Client: The target is a bacterial EF-hand domain-containing protein: MDFLKCMNNFPWNRFATVYETNSIGLKGIFIKMFNNTAEMSDYQYVIDRLECQDTLYRITPWGLKFYICLLMENKSNQDILLQNINVLFEAANYNIQVDIATNYNPTKGNLMKYEKIKSKLFDRDFDGTMDADYIKTFKSIDRNFMQRSTIDLIQQNISLFEDLVKSTNSNIAQSASLLVNSIHNPKKYDFGKS

The starting binder is this nanobody, with both chains numbered sequentially: EVQLVESGGGLVQPGGSLRLSCAASGFTIKKYPMSWVRQAPGKGLEWIGRILVNGDIYYNPSLKSLVTISRDNSKNTLYLQMNSLRAEDTATYYCARRDRLRLRGGSRRRVYWGQGTTVTVSS

This is the structural model for those sequences.
Amino acid sequence: MDFLKCMNNFPWNRFATVYETNSIGLKGIFIKMFNNTAEMSDYQYVIDRLECQDTLYRITPWGLKFYICLLMENKSNQDILLQNINVLFEAANYNIQVDIATNYNPTKGNLMKYEKIKSKLFDRDFDGTMDADYIKTFKSIDRNFMQRSTIDLIQQNISLFEDLVKSTNSNIAQSASLLVNSIHNPKKYDFGKS
Amino acid sequence: EVQLVESGGGLVQPGGSLRLSCAASGFTIKKYPMSWVRQAPGKGLEWIGRILVNGDIYYNPSLKSLVTISRDNSKNTLYLQMNSLRAEDTATYYCARRDRLRLRGGSRRRVYWGQGTTVTVSS
């Protein structure tokens, strides 16, 4: 991925965050991450807009994709990126189990929408460009697919995380190990009141 | 101190409507995703819906046609409007704030519940 080209092309104005009706404020921070000038408050700013109290948003799979691309480019604070990917994995895993416990099952029409979504979300050469039909499809799919796309994207890149377990930087190796463990041994939840 | 107090429950005839309230104190409800949950006698919890910080709402698909969630940030209050009520809607209704504390490699979760308000749909 040409990361900076992707940041300039991506339709930040079309996706809400936790706090805003659009994601324009995230663009500059991802550019700082690529340029290795992001501060701790920048990482906190982004993760708080991708996940809030286990809730994932339509911007979340794209923010995650950009985290993974930064890891591949050996950019940014790798330790914090891995920690924040694990935050997203655990939120998605929790919500999928909630859906199972409530017998929530998306229709076939949503599965076809998801196949279309994968064509760009899983494209390693994604250049940020989305046409109106793609954006409409992504916004119309059931919210359950925000959890599913998050899990699938993380699982598709497991070899990257396994390689980072071998890092000579002990903080990176530890955070990668915790993420790989979460992927292989997903926590199981009980949904009783209290 | 976080507190949630539900009100507005009672006896209502089938086909009737009812608006439940959840008064929040100790925090600003606008800043947290908030949920409505119900429990029919002798049954497990059933999730109704969740209002997000940005104001977006999503519902349990099986209940979507029956309920509307809203909030009034000036009153720090969450609402559940229920219409066309049926006997199977008889339950105790709770509002909830579900918290997650991020920890390295994990999370600690806590749910703040109200005491609930009981709705009985009967002729």

Consultant: Every structure and effect here comes from a model's assessment of the interface, not from measurement.

Client: What does K31L do in the binder's CDR1?

Consultant: K31 has no consistent contact with the target. Predicted binding is greatly reduced. Leucine finds no partner either, and binder R104 loses its packing against target L178, but the contacts don't explain so large a drop.

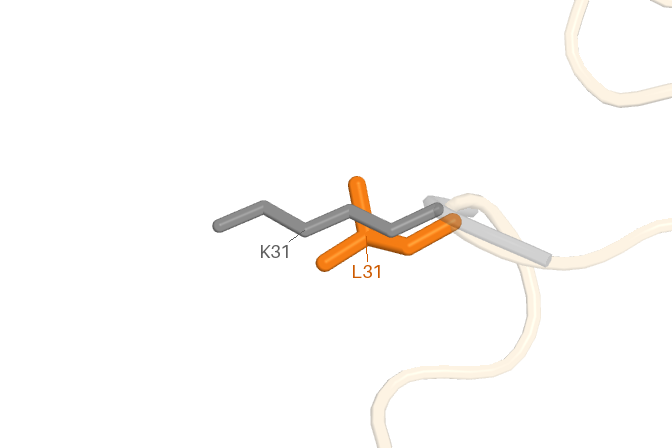
K31L, with the old side chain gray and the new one orange; target residues, blue in other close-ups, are too distant to appear. Dashes in these pictures mark polar contacts in a single prediction; the description keeps to bonds found in a majority of the models.

Client: And P33L, in the same loop?

Consultant: P33 rests against target C52 and Q53. Predicted binding is improved, and this mutant becomes the baseline. Leucine packs against target Y94, while binder Y32 meets target Q53 and binder R98 gains a salt bridge to target D54. The benefit may come from this wider resettling.

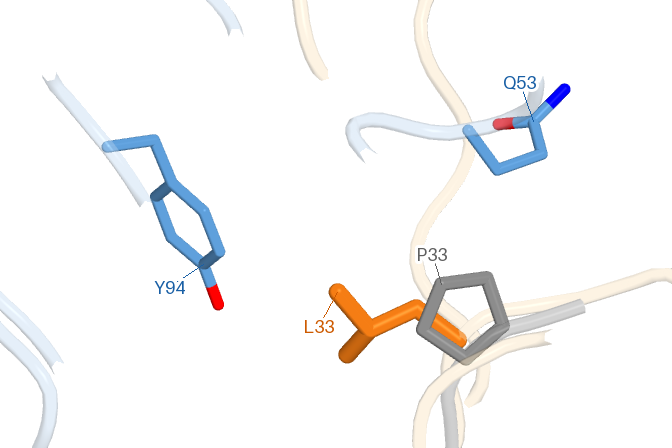
P33L with target Q53 and Y94, the old binder overlaid on the new pose.

Client: What about following that with L33T?

Consultant: L33 lies against target Y94. The mutant is expected to be a much weaker binder. Threonine only grazes target Q53 and T55, probably offering less nonpolar contact than either leucine or proline.

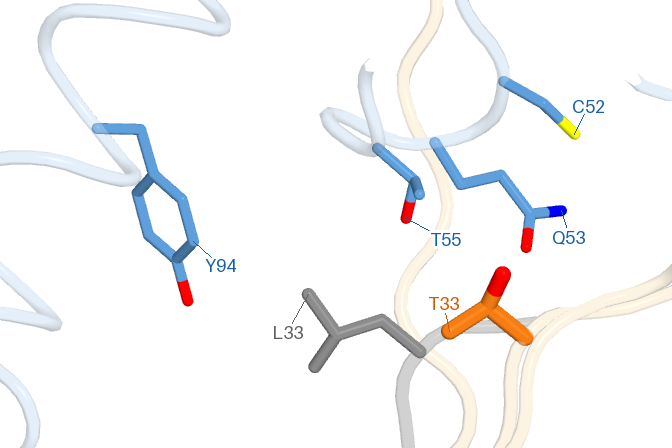
L33T with target C52, Q53, T55 and Y94.

Client: How does R102L fare in CDR3?

Consultant: R102 forms salt bridges with target D48 and E51 and packs against I47 and V87. By the model, this mutant is far less likely to bind. It cannot be placed reliably on the target, plausibly because leucine has nothing to offer those two acids.

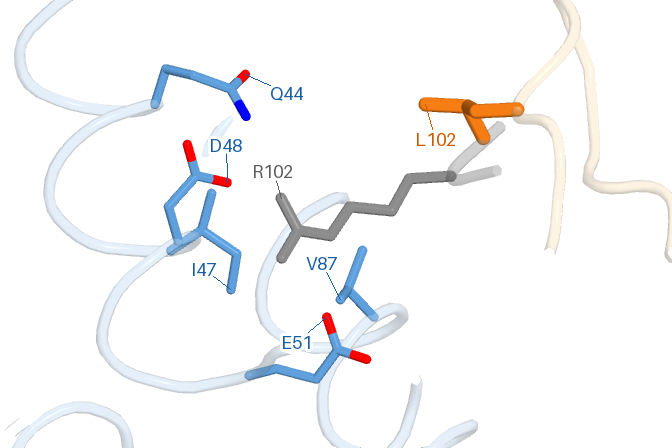
R102L with target I47, D48, E51 and V87.

Client: And D99T, nearby?

Consultant: D99 only brushes target Q53. Predicted binding is much weaker, and no dependable docking emerges. Its target contacts don't explain this; the aspartate may help shape the arginine-rich CDR3.

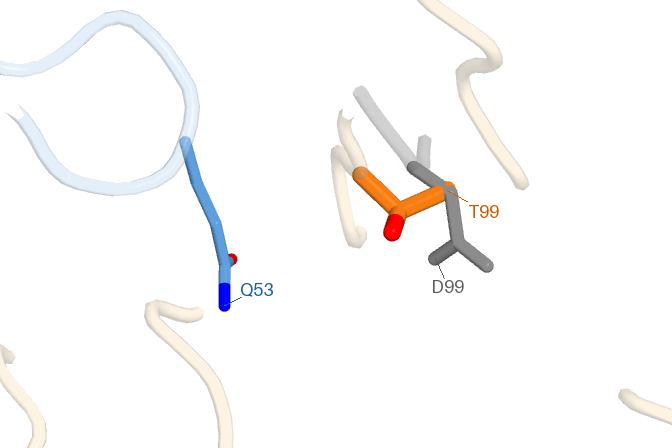
D99T with target Q53.

Client: What happens with Y58N in CDR2?

Consultant: Y58 packs against target V98 and T102 and hydrogen-bonds to N144. The mutation is predicted to boost binding, making P33L+Y58N the baseline. Asparagine keeps the V98 contact, and binder R50 now reaches target N95 and V98, though binder R98 loses target D54 and Y94. A smaller side chain may let CDR2 settle more favorably.

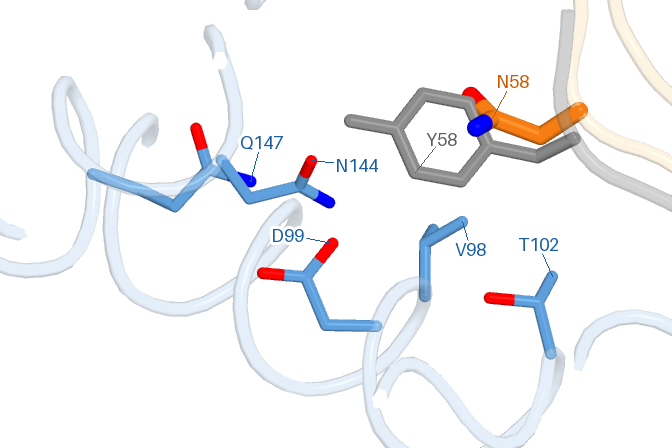
Y58N with target V98, T102 and N144.

Client: What about V53A, also in CDR2?

Consultant: V53 sits against target C52, its backbone hydrogen-bonded to target T55. Predicted binding is sharply reduced. Alanine loses the bond and merely skims that surface, suggesting that valine's bulk helps seat the loop.

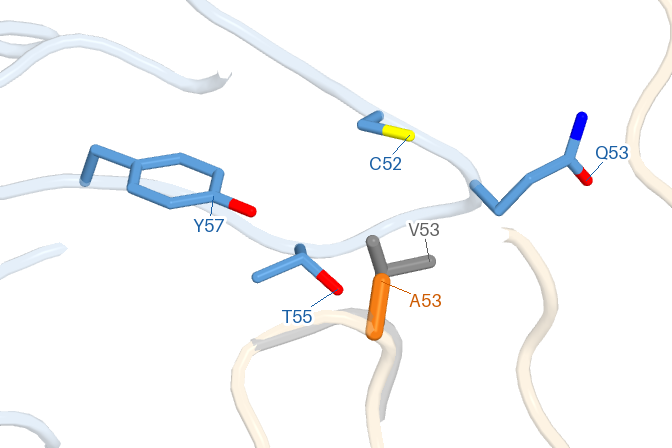
V53A with target C52, T55 and Y57.

Client: What does K31L do on the current baseline?

Consultant: Here K31 lightly touches target C52 and Q53. Predicted binding is essentially unchanged, so lysine stays. Leucine grazes the same residues plus target Y19. The contrast with the earlier K31L suggests that a mutation's effect depends on the surrounding design.

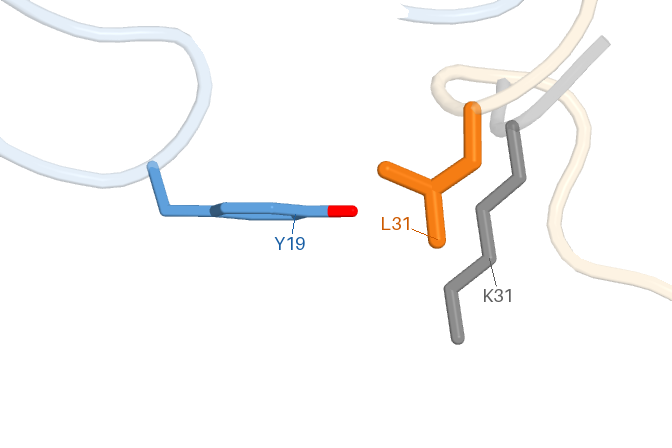
K31L with target Y19.

Client: And Y32N, next door?

Consultant: Y32 leans on target Q53. This is expected to be a far weaker binder. Asparagine hydrogen-bonds to Q53, but binder R100 and R102 lose hydrogen bonds to target Q53 and E51, respectively. The ring may help position CDR3 in a way the new bond cannot.

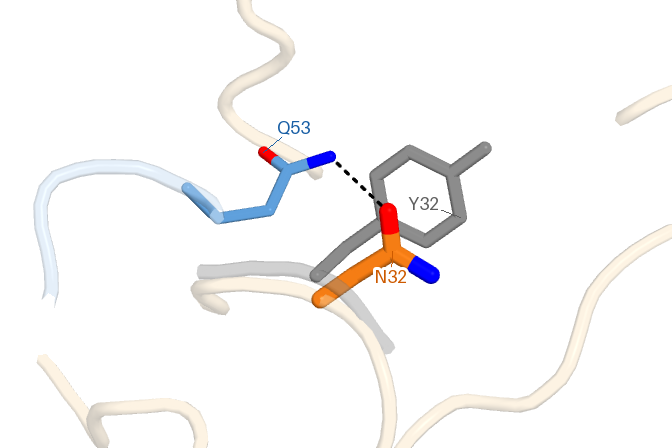
Y32N with target Q53.

Client: How about R104F in CDR3?

Consultant: R104 forms a salt bridge with target D79, hydrogen-bonds to N171, Q174 and S175, and packs against Q83 and L178. Predicted binding is reduced. Phenylalanine holds no lasting contact, presumably because this largely polar site calls for charge and hydrogen-bond donors.

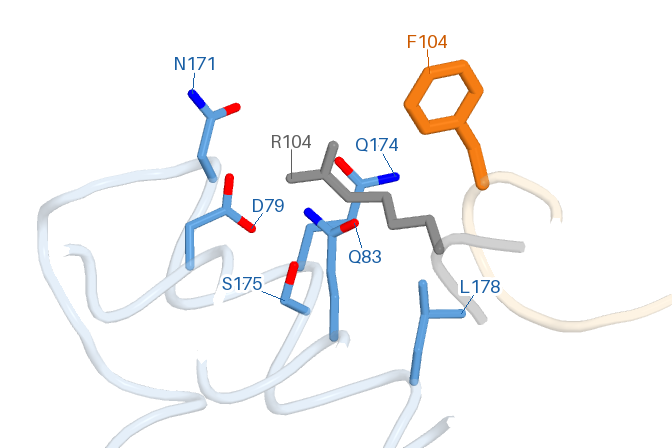
R104F with target D79, Q83, N171, Q174, S175 and L178.

Client: What does L52V do in CDR2?

Consultant: L52 makes only glancing contact with target T55. The mutation is predicted to diminish binding. Valine touches T55 just as lightly, so the contacts leave the loss unexplained.

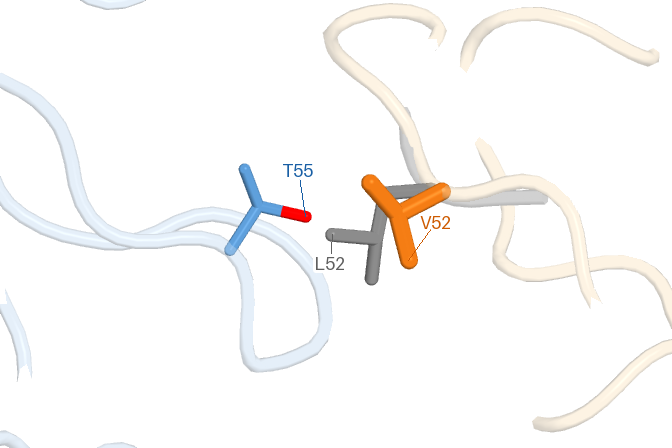
L52V with target T55.

Client: And N54D, in that loop?

Consultant: N54 packs against target T55 and Y57. Predicted binding is about the same, and the baseline stands. Aspartate gains a salt bridge to target R143 but gives up Y57, changes that may cancel out.

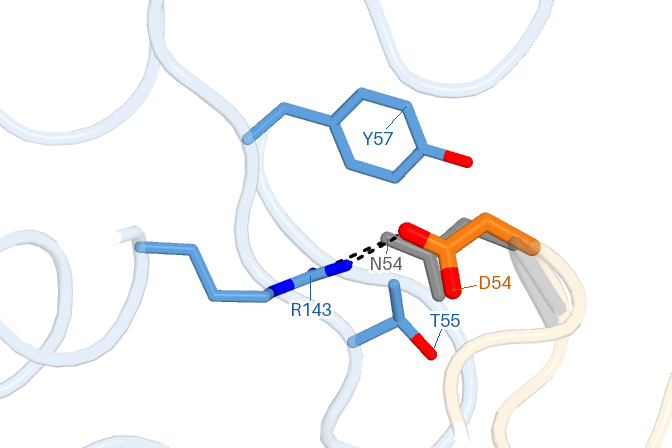
N54D with target T55, Y57 and R143.

Client: What about G106A in CDR3?

Consultant: G106 sits at the fringe of target N86 and E90. Predicted binding is weaker. Alanine adds a faint touch on target K187, and binder S107 packs against target E90. Neither explains the loss; perhaps the loop needs glycine's backbone freedom.

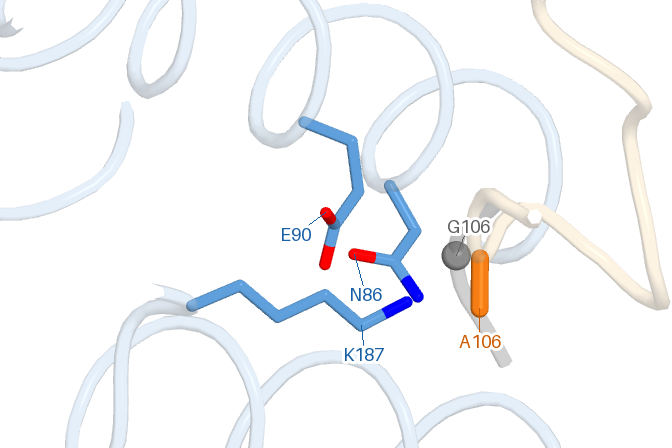
G106A with target N86, E90 and K187.

Client: How does R102Y fare?

Consultant: R102 still pairs with target D48 and E51 and lies against I47 and V87. The model makes this mutant less likely to bind. Tyrosine keeps V87 and hydrogen-bonds to target E51 and Q53, but both salt bridges go. Its polar bonds seem to replace part of what arginine supplies, which leucine could not.

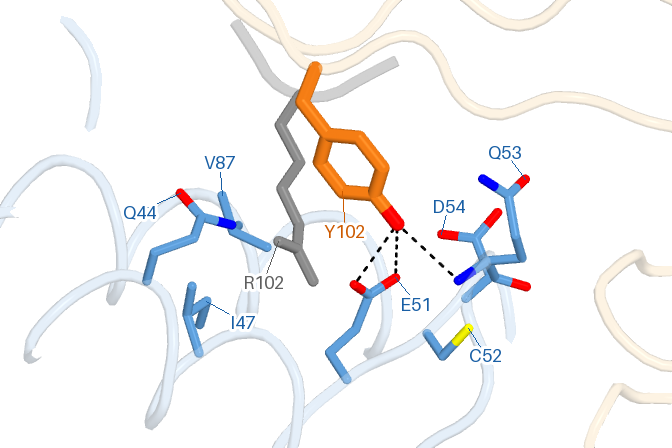
R102Y with target I47, E51, Q53 and V87.

Client: And R104E?

Consultant: R104 pairs with target D79 amid its hydrogen bonds to N171, Q174 and S175. Predicted binding is greatly reduced. Glutamate finds no stable partner, the binder shifts, and its R109 leaves target Y94. Repulsion from D79 would explain why this costs more than neutral phenylalanine.

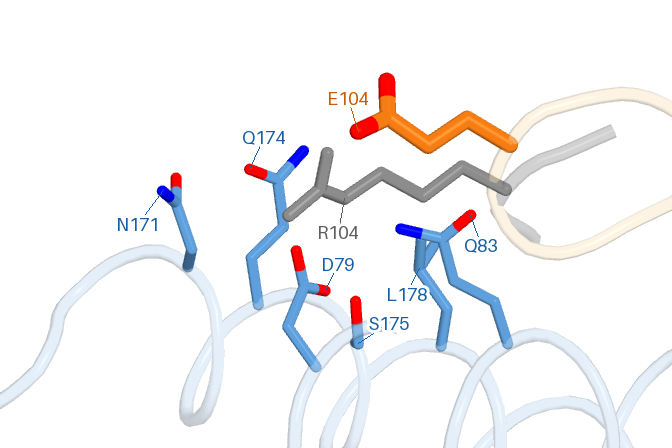
R104E with target D79, N171, Q174 and S175.

Client: What does V53F do in CDR2?

Consultant: V53 contacts target C52 and bonds through its backbone to T55. The mutation is predicted to diminish binding severely. Phenylalanine keeps both contacts and adds target V18, so lost contacts aren't the explanation. Taken with alanine, it suggests a narrow tolerance for size.

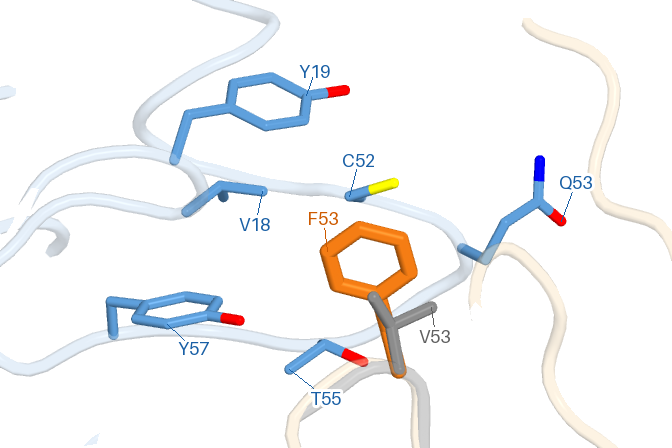
V53F with target V18, C52 and T55.

Client: How about R100K in CDR3?

Consultant: R100 forms salt bridges with target E51 and D54, hydrogen-bonds to Q53 and V87, and packs against D54 and V87. Predicted binding is roughly unchanged, so arginine stays. Lysine loses the packing but preserves the bridges and bonds, suggesting that these matter more.

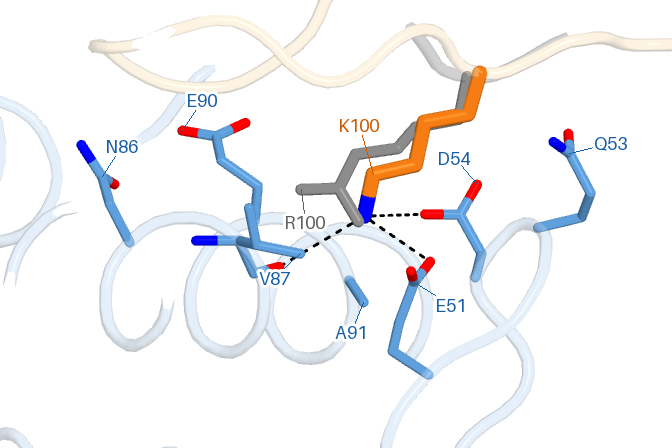
R100K with target E51, Q53, D54 and V87.

Client: And R100W?

Consultant: That replaces the same arginine bridging target E51 and D54. Predicted binding is far weaker, and the model finds no convincing placement. A bulky, neutral ring probably suits this acidic site poorly, whereas either flexible cation fits.

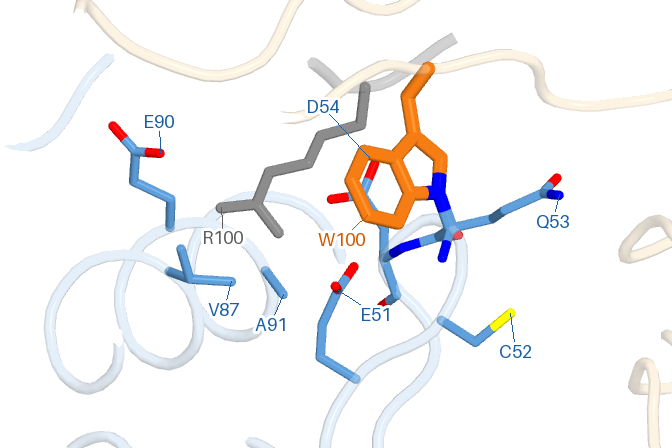
R100W with target E51, D54, V87 and E90.

Client: Which design comes out best overall?

Consultant: P33L+Y58N, which has a confidently modelled interface and is expected to be a much stronger binder than the start: EVQLVESGGGLVQPGGSLRLSCAASGFTIKKYLMSWVRQAPGKGLEWIGRILVNGDINYNPSLKSLVTISRDNSKNTLYLQMNSLRAEDTATYYCARRDRLRLRGGSRRRVYWGQGTTVTVSS

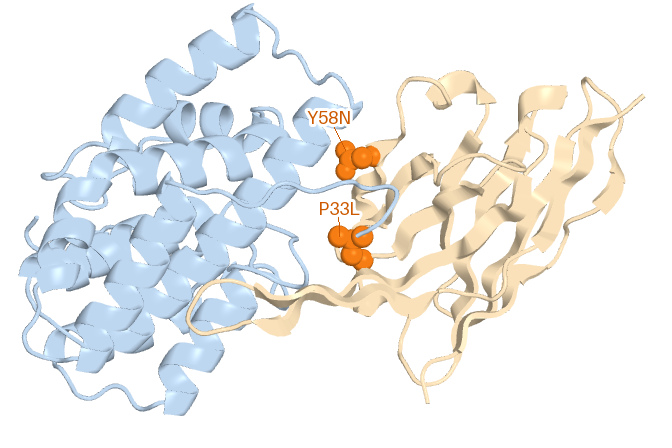
The final complex, with the target pale blue, the binder pale orange and the P33L+Y58N side chains as orange spheres.

Client: So what does this target want from a binder?

Consultant: The predictions favor long, positive CDR3 side chains facing the target's acids: arginine or lysine at binder 100 for target E51 and D54, arginine at 102 for D48 and E51, and arginine at 104 for D79. Binder R109 pairs with target D54, and binder D56 with target R143, though neither is tested by mutation.

In the binder's other loops, they favor tyrosine at 32 against target Q53, valine at 53 against target C52, and the smaller asparagine over tyrosine at 58, beside target V98. Leucine is preferred at 33, although its packing against target Y94 does not persist in the final design.

They argue against neutral or acidic replacements at binder 100, 102 and 104, and against shrinking or enlarging V53. They also favor keeping binder L52, D99 and G106, which hardly touch the target yet cost predicted binding when replaced.